User: The target is a metal-sensitive transcriptional regulator, possibly just one domain: MIADIRKRALHRTRILSGQLRGLEKMIENEDYCIDIITQSLAIQKSLGSLNKLLVENHLKTHVSEMFEEGGEQRDTAILELLKIYELSNNRG

The starting binder is a nanobody: EVKLVESGGGLVQPGGSLRLSCAASGSTSRLLLMGWYRQTPGKQRDLVADIPIQDVTHYGDSVKGRFTISRDNTKNTVYLQMNSLKPEDTAVYYCYGVNSDDVEYWGQGTQVTVSS

A model of the two together, with the target as the first chain:
Amino acid sequence: MIADIRKRALHRTRILSGQLRGLEKMIENEDYCIDIITQSLAIQKSLGSLNKLLVENHLKTHVSEMFEEGGEQRDTAILELLKIYELSNNRG
Amino acid sequence: EVKLVESGGGLVQPGGSLRLSCAASGSTSRLLLMGWYRQTPGKQRDLVADIPIQDVTHYGDSVKGRFTISRDNTKNTVYLQMNSLKPEDTAVYYCYGVNSDDVEYWGQGTQVTVSS
């Protein structure tokens, strides 16, 4: 994994841990329902940002590997990446 | 814009203690994550500890059990209590923070020196 992406991904996972702990406390405290839902949606957005970082790393490392191997591996990799984008769009 | 200002570094004997502070000022947006990295000459910055808004602390393996990170959300300040200091803890300690837009902020660094 690219070092800068790894660092940013780990920072995001630590933010997510805090956000999830906060959501737990809001539920335990029986906070206003809309506030709880808003926190849950913020967690979903943070997970989306993490997934984007991981896809970026895959693209940058996979492309580098394609230069070393050459040839038709690139066509297969493109189809795989299109499938990843399709799966990301279906989550809403 | 956010500014991070560290304080509390200095010279200490092995086995001693120091407390670092880092205050964030500027933007009204709260930093979602605050923490500390350290750097020795010729090496990359290493994670020491970080803490999000909630008390979910994280520590590097070499400092676990000796260092304690805490956060005062009303002062937008993070603290690092360093106990049982060793010569290998000698480094420049950098405060860092991450906002909701994944923007990173770094302090100027404070020198911690542990020597007999």
């Amino acid at each position: 994994m690219i070092a800068d992406i790894r660092k940013r991904a780990l920072h995001r996972t630590r933010i997510l841990s805090g956000q999830l702990r906060g959501l737990e406390k809001m539920i335990e405290n029986e906070d206003y329902c809309i506030d709880i839902i808003t926190q849950s949606l913020a967690i979903q957005k943070s997970l989306g940002s993490l997934n984007k970082l991981l896809v970026e790393n895959h693209l940058k490392t996979h492309v580098s590997e394609m230069f070393e191997e050459g040839g038709e591996q690139r066509d297969t990799a493109i189809l795989e990446l299109l499938k990843i984008y399709e799966l990301s769009n279906n989550r809403g | 814009e956010v500014k991070l200002v560290e304080s509390g570094g200095g010279l200490v004997q092995p086995g001693g203690s120091l407390r670092l502070s880092c205050a964030a000022s500027g933007s009204t947006s709260r930093l979602l994550l605050m923490g500390w990295y350290r750097q020795t000459p010729g090496k990359q910055r290493d994670l020491v500890a970080d803490i999000p808004i909630q008390d979910v602390t994280h520590y590097g393996d070499s400092v676990k059990g000796r260092f304690t990170i805490s956060r005062d959300n009303t002062k937008n300040t993070v603290y690092l209590q360093m106990n049982s200091l060793k010569p290998e803890d000698t480094a420049v300690y950098y405060c860092y923070g991450v906002n909701s837009d994944d923007v990173e902020y770094w302090g100027q660094g404070t020198q911690v020196t542990v020597s007999s």

How does it sit?

Model: It lies along a target helix rich in basic residues. Binder Leu32, Leu33, Tyr96 and Val98 cover the patch around target His11 and Ile15, with binder Tyr37 hydrogen-bonding to that histidine. Nearby, the binder's acidic side chains meet target Lys7, Arg8, Arg12 and Arg14. Numbering is sequential along each chain, not by an antibody scheme. All structures and binding effects here, however plausible, are computed rather than measured.

User: Binder Asp50 forms a salt bridge with target Arg14, while binder Glu104 pairs with target Lys7 and hydrogen-bonds to His11. Would Asp50Gln/Glu104Ile hold the target more firmly?

Model: No, far less firmly, the predictions say. No reliable pose emerges. Both substitutions remove negative charge facing a positive surface, a likely cause.

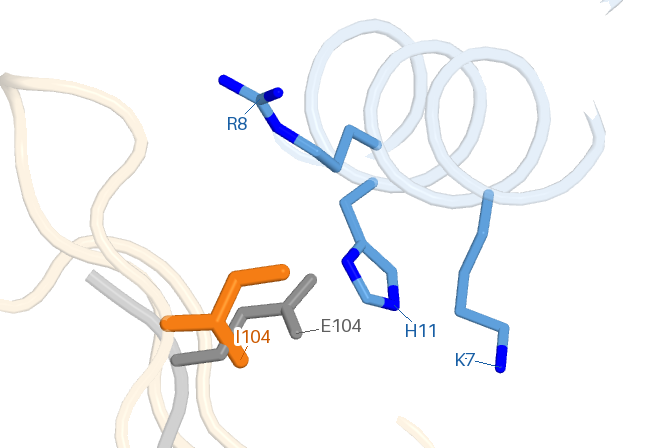
Glu104Ile near target Lys7, Arg8 and His11, with the old side chain gray, the new one orange and target residues blue. Here and below, any dashes link polar atoms that lie close in one sampled model; the text follows the consensus of the predictions, so the two can differ.

User: Binder Asn99 only grazes target Arg12. Is binding lost with Asn99Thr/Glu104Val?

Model: Yes, predicted binding declines. Thr99 brushes target Arg12 and Ile15, and Val104 hardly reaches His11. Binder Ser100 gains a backbone hydrogen bond to target Arg12, apparently too little to replace the glutamate's polar contacts.

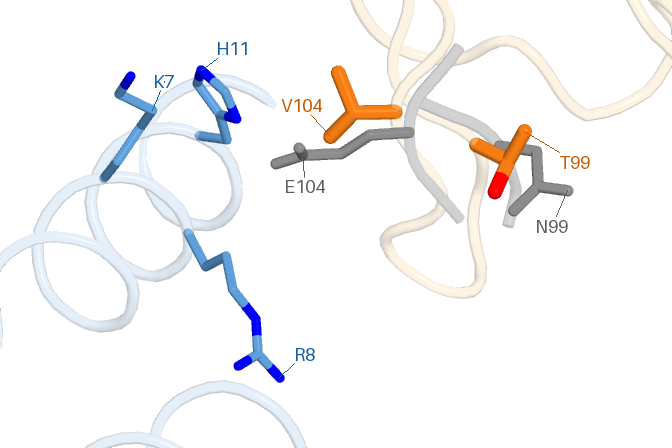
Glu104Val and Asn99Thr, with target Lys7, Arg8 and His11.

User: Binder Leu33 rests against target His11, Arg14 and Ile15, and binder Asp102 pairs with target Arg8 and Arg12. What is your estimate for Leu33Tyr/Asp102Glu?

Model: Binding weakens, by this estimate, and the pose is uncertain. Tyrosine may crowd the central patch, or the longer glutamate may misplace its charge.

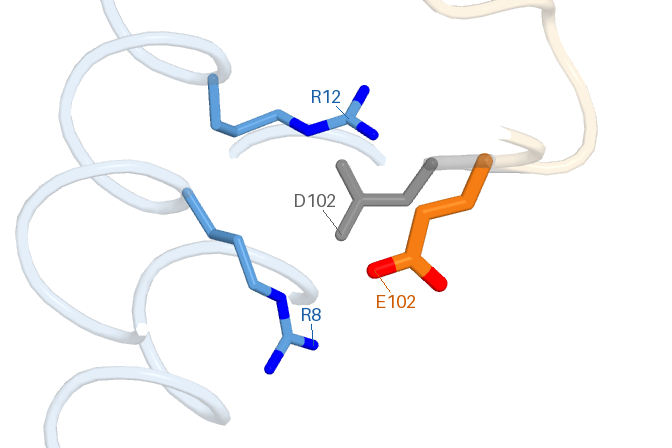
Asp102Glu overlaid on the template's pose, near target Arg8 and Arg12.

User: Both binder aspartates pair with target arginines. After Asp50His/Asp102Glu, does binding go down?

Model: Yes, it drops sharply in the prediction, with no dependable pose. This fares worse than the other Asp102Glu variant, suggesting that losing the salt bridge to target Arg14 is costly.

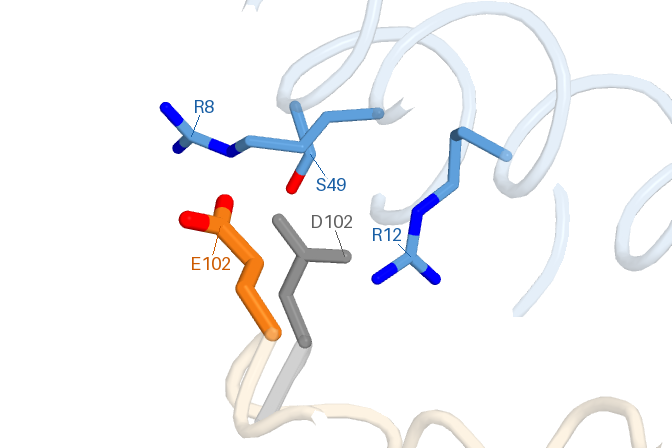
Asp102Glu overlaid on the template's pose, near target Arg8, Arg12 and Ser49.

User: Binder Pro52 touches target Gly18. Binder Gln54 lies against target Gly18, Arg21 and Gly22 and hydrogen-bonds to Lys25. Would Pro52Asp/Gln54Arg grip more firmly?

Model: No, the expected grip is much weaker, and the placement is unresolved. Arg54 may be repelled by target Arg21 and Lys25, while Asp52 may bury a charge.

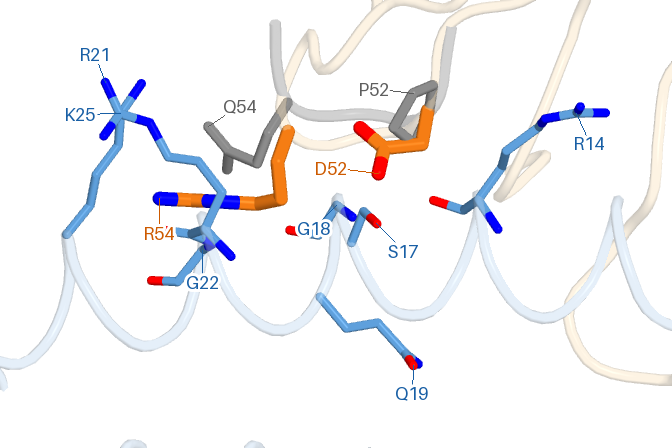
Gln54Arg and Pro52Asp overlaid on the template's pose, near target Gly18, Arg21 and Lys25.

User: Binder Tyr96 leans on target His11, and binder Gln54 reaches target Lys25. Is binding lost with Gln54Glu/Tyr96Phe?

Model: No, a gain is predicted, and this becomes the template. Glu54 keeps its packing and forms a salt bridge with target Lys25, while Phe96 still meets His11. The new charge pair is the likelier contributor, though neither substitution is tested alone.

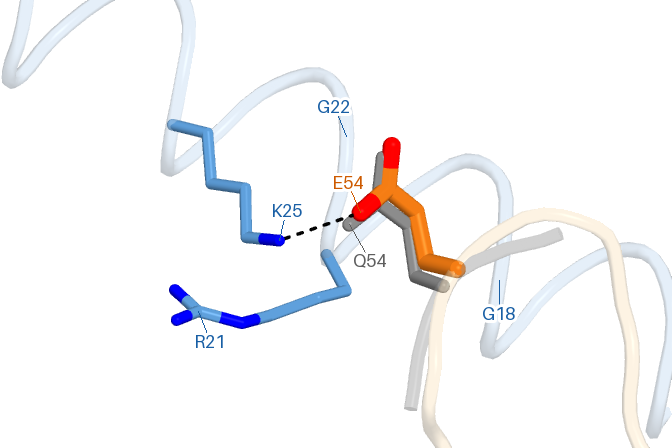
Gln54Glu beside target Gly18, Arg21, Gly22 and Lys25.

User: Binder Val56 touches target Arg21, and binder His58 lies against target Arg14, hydrogen-bonding to it. Does Val56Glu/His58Tyr strengthen, weaken or preserve binding?

Model: It weakens it, by this estimate. Glu56 makes a backbone hydrogen bond with target Arg14 but no salt bridge, and Tyr58 only skims that arginine. Binder Asp55 picks up target Ser17, which seemingly cannot offset the lost contacts.

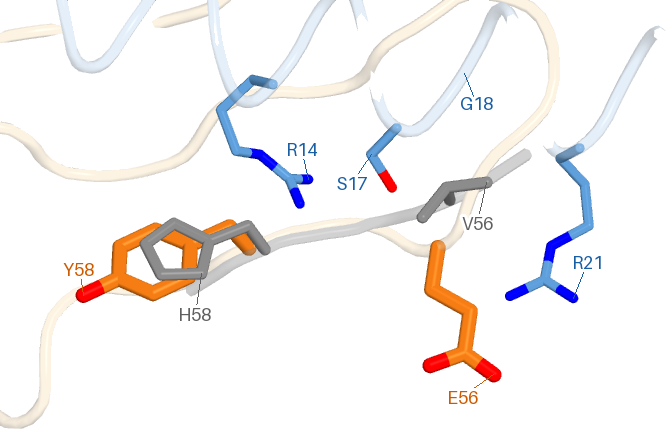
Val56Glu and His58Tyr near target Arg14, Ser17 and Arg21.

User: Binder Glu54 pairs with target Lys25, and binder Asp102 with target Arg8 and Arg12. Does Glu54Lys/Asp102Thr bring binding down?

Model: Yes, predicted binding falls steeply, leaving no trustworthy pose. Reversing one charge and removing another probably suits this basic helix poorly.

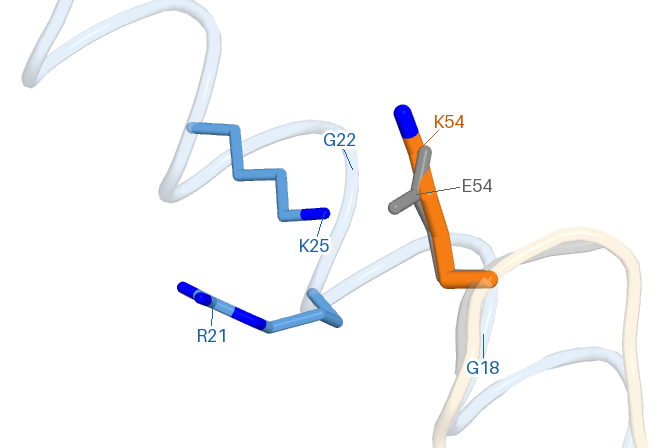
Glu54Lys overlaid on the template's pose, near target Arg21 and Lys25.

User: With binder Glu54 on target Lys25 and binder His58 on target Arg14, would Glu54Gln/His58Tyr hold more firmly?

Model: No, less firmly in the model, and the binder shifts. Gln54 touches target Gly22, Lys25 and Met26 without a salt bridge, and Tyr58 grazes Arg21. Binder Asp50 now pairs with target Arg21, while the central leucines lose contacts with target His11, Arg14 and Ile15. The replaced residues may have helped keep the binder aligned.

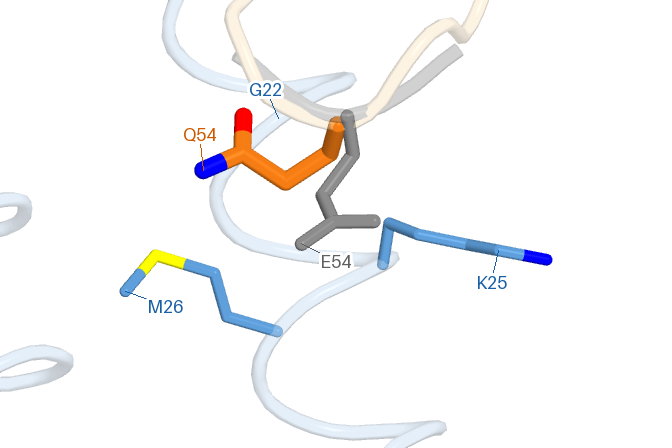
Glu54Gln near target Gly22, Lys25 and Met26, with the old binder overlaid on the new pose.

User: Binder Val56 sits against target Arg21, and binder Asp102 bridges target Arg8 and Arg12. Is binding lost with Val56Glu/Asp102Tyr?

Model: No, it is predicted to improve, making this the template. Glu56 now forms a salt bridge with target Arg21. Tyr102 gives up the aspartate's charge pairs but nestles against target Arg12, Lys45, Ser46 and Ser49, hydrogen-bonding to Ser46, including its backbone. Binder Ser100 gains a backbone hydrogen bond, and Asp101 a salt bridge, with target Lys45. Reaching this second helical stretch plausibly helps, though the credit cannot be divided.

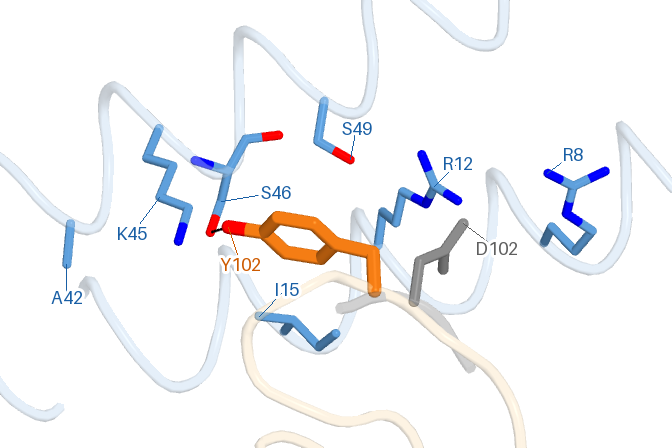
Asp102Tyr among target Arg12, Lys45, Ser46 and Ser49.

User: Binder Ser100 has that bond to target Lys45, and binder Glu104 still engages target Lys7 and His11. How do you estimate Ser100Gly/Glu104Met?

Model: Greatly weakened binding, by this estimate, without a convincing pose. Glycine may loosen the loop, and methionine, like isoleucine and valine, cannot reproduce the glutamate's polar contacts.

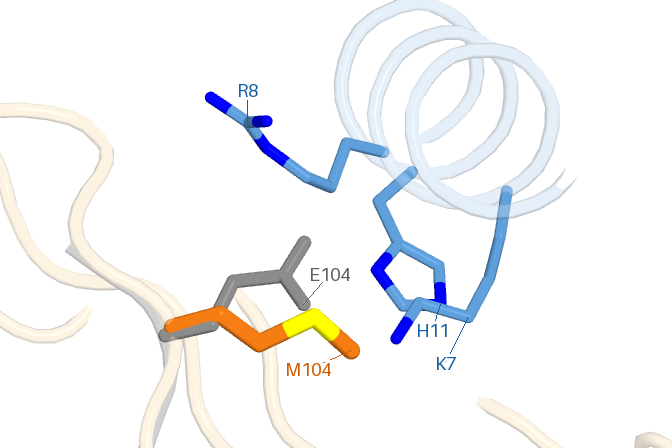
Glu104Met overlaid on the template's pose, near target Lys7, Arg8 and His11.

User: Binder His58, Asp101 and Tyr102 engage target Arg14, Lys45 and Ser46, respectively. After His58Asp/Asp101Gln/Tyr102Leu, does binding go down?

Model: Yes, a large drop is computed, and the docking is uncertain. Gln101 lacks the charge and Leu102 the ring and hydroxyl, so the second foothold probably suffers. Asp58's part is unclear.

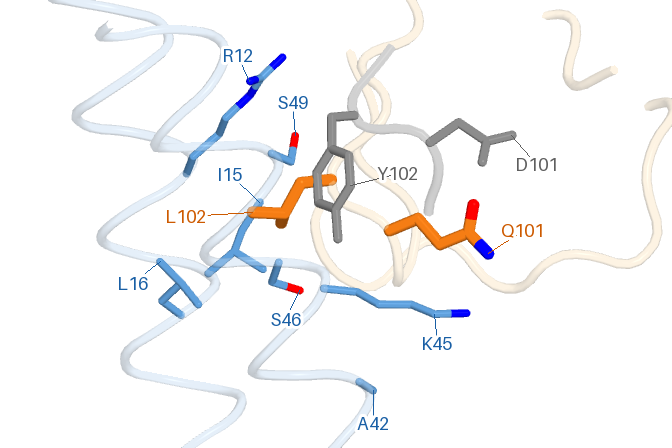
Tyr102Leu and Asp101Gln near target Arg12, Lys45 and Ser46.

User: Binder Pro52 touches target Gly18, and binder Ser100 bonds to target Lys45. Would Pro52Val/Ser100Thr hold more firmly?

Model: No, the expected hold is about the same, so the template stays. Val52 meets target Arg14 instead, and Thr100 keeps the backbone bond. Binder Tyr102 gains target Ile15 while binder Glu54 loses target Gly22, perhaps an even trade.

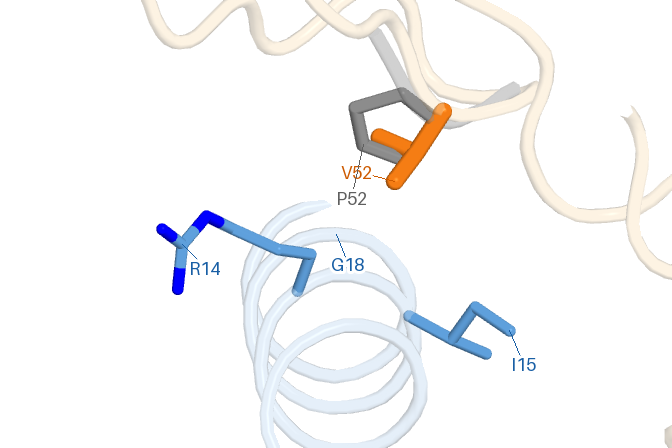
Pro52Val near target Arg14, Ile15 and Gly18.

User: Binder Ser29 has no lasting target contact, while Pro52 meets target Gly18 and His58 bonds to target Arg14. Is binding lost with Ser29Phe/Pro52Ala/His58Tyr?

Model: No, predicted binding rises, and this becomes the template. Phe29 has no lasting contact either, Ala52 brushes target Arg14 and Gly18, and Tyr58 lies against Arg14 without the hydrogen bond. Binder Glu54 gains target Gln19 and a hydrogen bond to Gln39, and binder Glu56 reaches target Gly18. Alanine may let the loop settle differently. Since earlier His58Tyr variants fare worse, that tyrosine's value seems to depend on context.

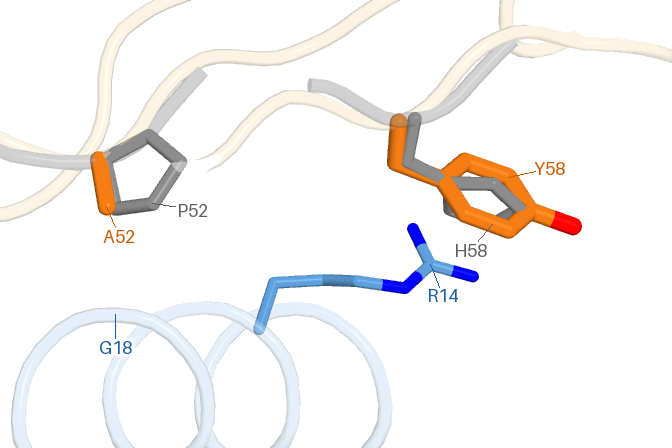
His58Tyr and Pro52Ala beside target Arg14 and Gly18.

User: Binder Tyr58 rests on target Arg14, and binder Tyr102 spans target Arg12, Lys45, Ser46 and Ser49. Does Tyr58Arg/Tyr102Asn strengthen, weaken or preserve binding?

Model: It weakens it greatly, by this estimate, with no clear pose. Arg58 would face a like charge, and asparagine is probably too short to replace the ring.

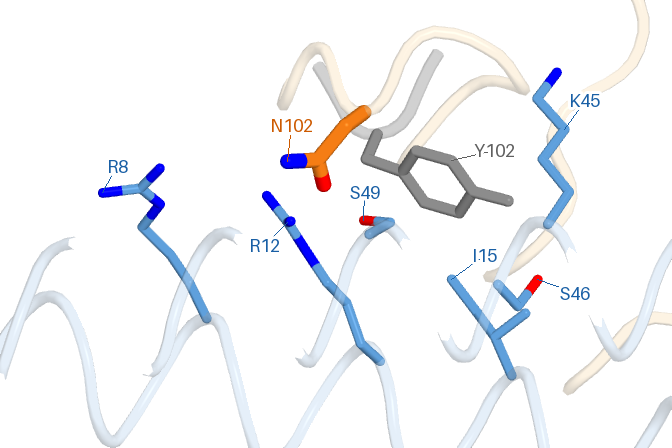
Tyr102Asn overlaid on the template's pose, near target Arg12, Lys45, Ser46 and Ser49.

User: Binder Leu32 touches target Ile15. Binder Glu54 lies along target Gly18, Gln19 and Gly22, bonding to Gln39. After Leu32Phe/Glu54Tyr, does binding go down?

Model: Yes, far down in the prediction, and no credible pose remains. Either ring could crowd the helix, and position 54 also loses its charge.

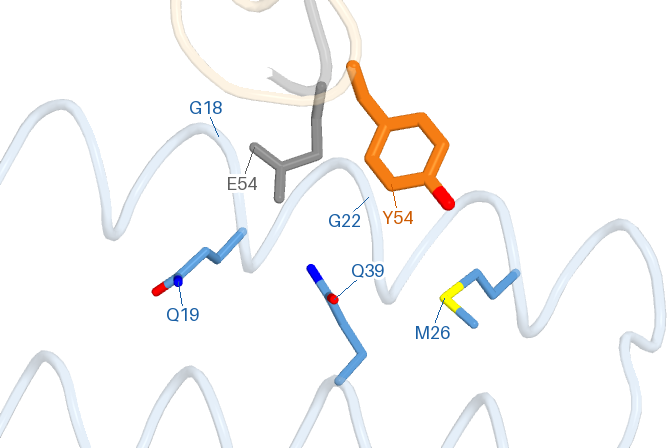
Glu54Tyr overlaid on the template's pose, near target Gly18, Gln19, Gly22 and Gln39.

User: Which design comes out best?

Model: The template carrying Ser29Phe/Pro52Ala/Gln54Glu/Val56Glu/His58Tyr/Tyr96Phe/Asp102Tyr. It is predicted to bind far better than the start, with moderate confidence in its interface. Its sequence is: EVKLVESGGGLVQPGGSLRLSCAASGSTFRLLLMGWYRQTPGKQRDLVADIAIEDETYYGDSVKGRFTISRDNTKNTVYLQMNSLKPEDTAVYYCFGVNSDYVEYWGQGTQVTVSS

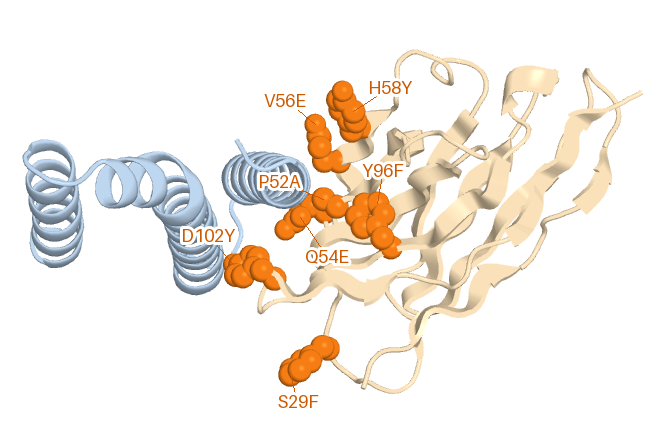
The final complex, with the target pale blue, the binder pale orange and side chains differing from the start as orange spheres.

User: What does this target want from a binder?

Model: The predictions favor a hydrophobic center with acidic edges. Binder Leu32, Leu33, Phe96 and Val98 cover the patch around target His11 and Ile15, while binder Tyr37 and Glu104 hydrogen-bond to the histidine. Binder Asp50 and Glu56 pair with target Arg14 and Arg21. Glutamate is favored at binder position 54, ultimately bonding to target Gln39.

At binder position 102, tyrosine is favored, reaching target Lys45, Ser46 and Ser49 with support from the backbone at position 100. Binder position 52 tolerates small nonpolar residues, and position 58 takes histidine or, in some settings, tyrosine against target Arg14.

The predictions disfavor positive charge at binder positions 54 and 58, rings at 32, 33 and 54, replacing Asp50 or Tyr102, and hydrophobic residues at 104. Because every variant combines substitutions, these preferences remain inferences.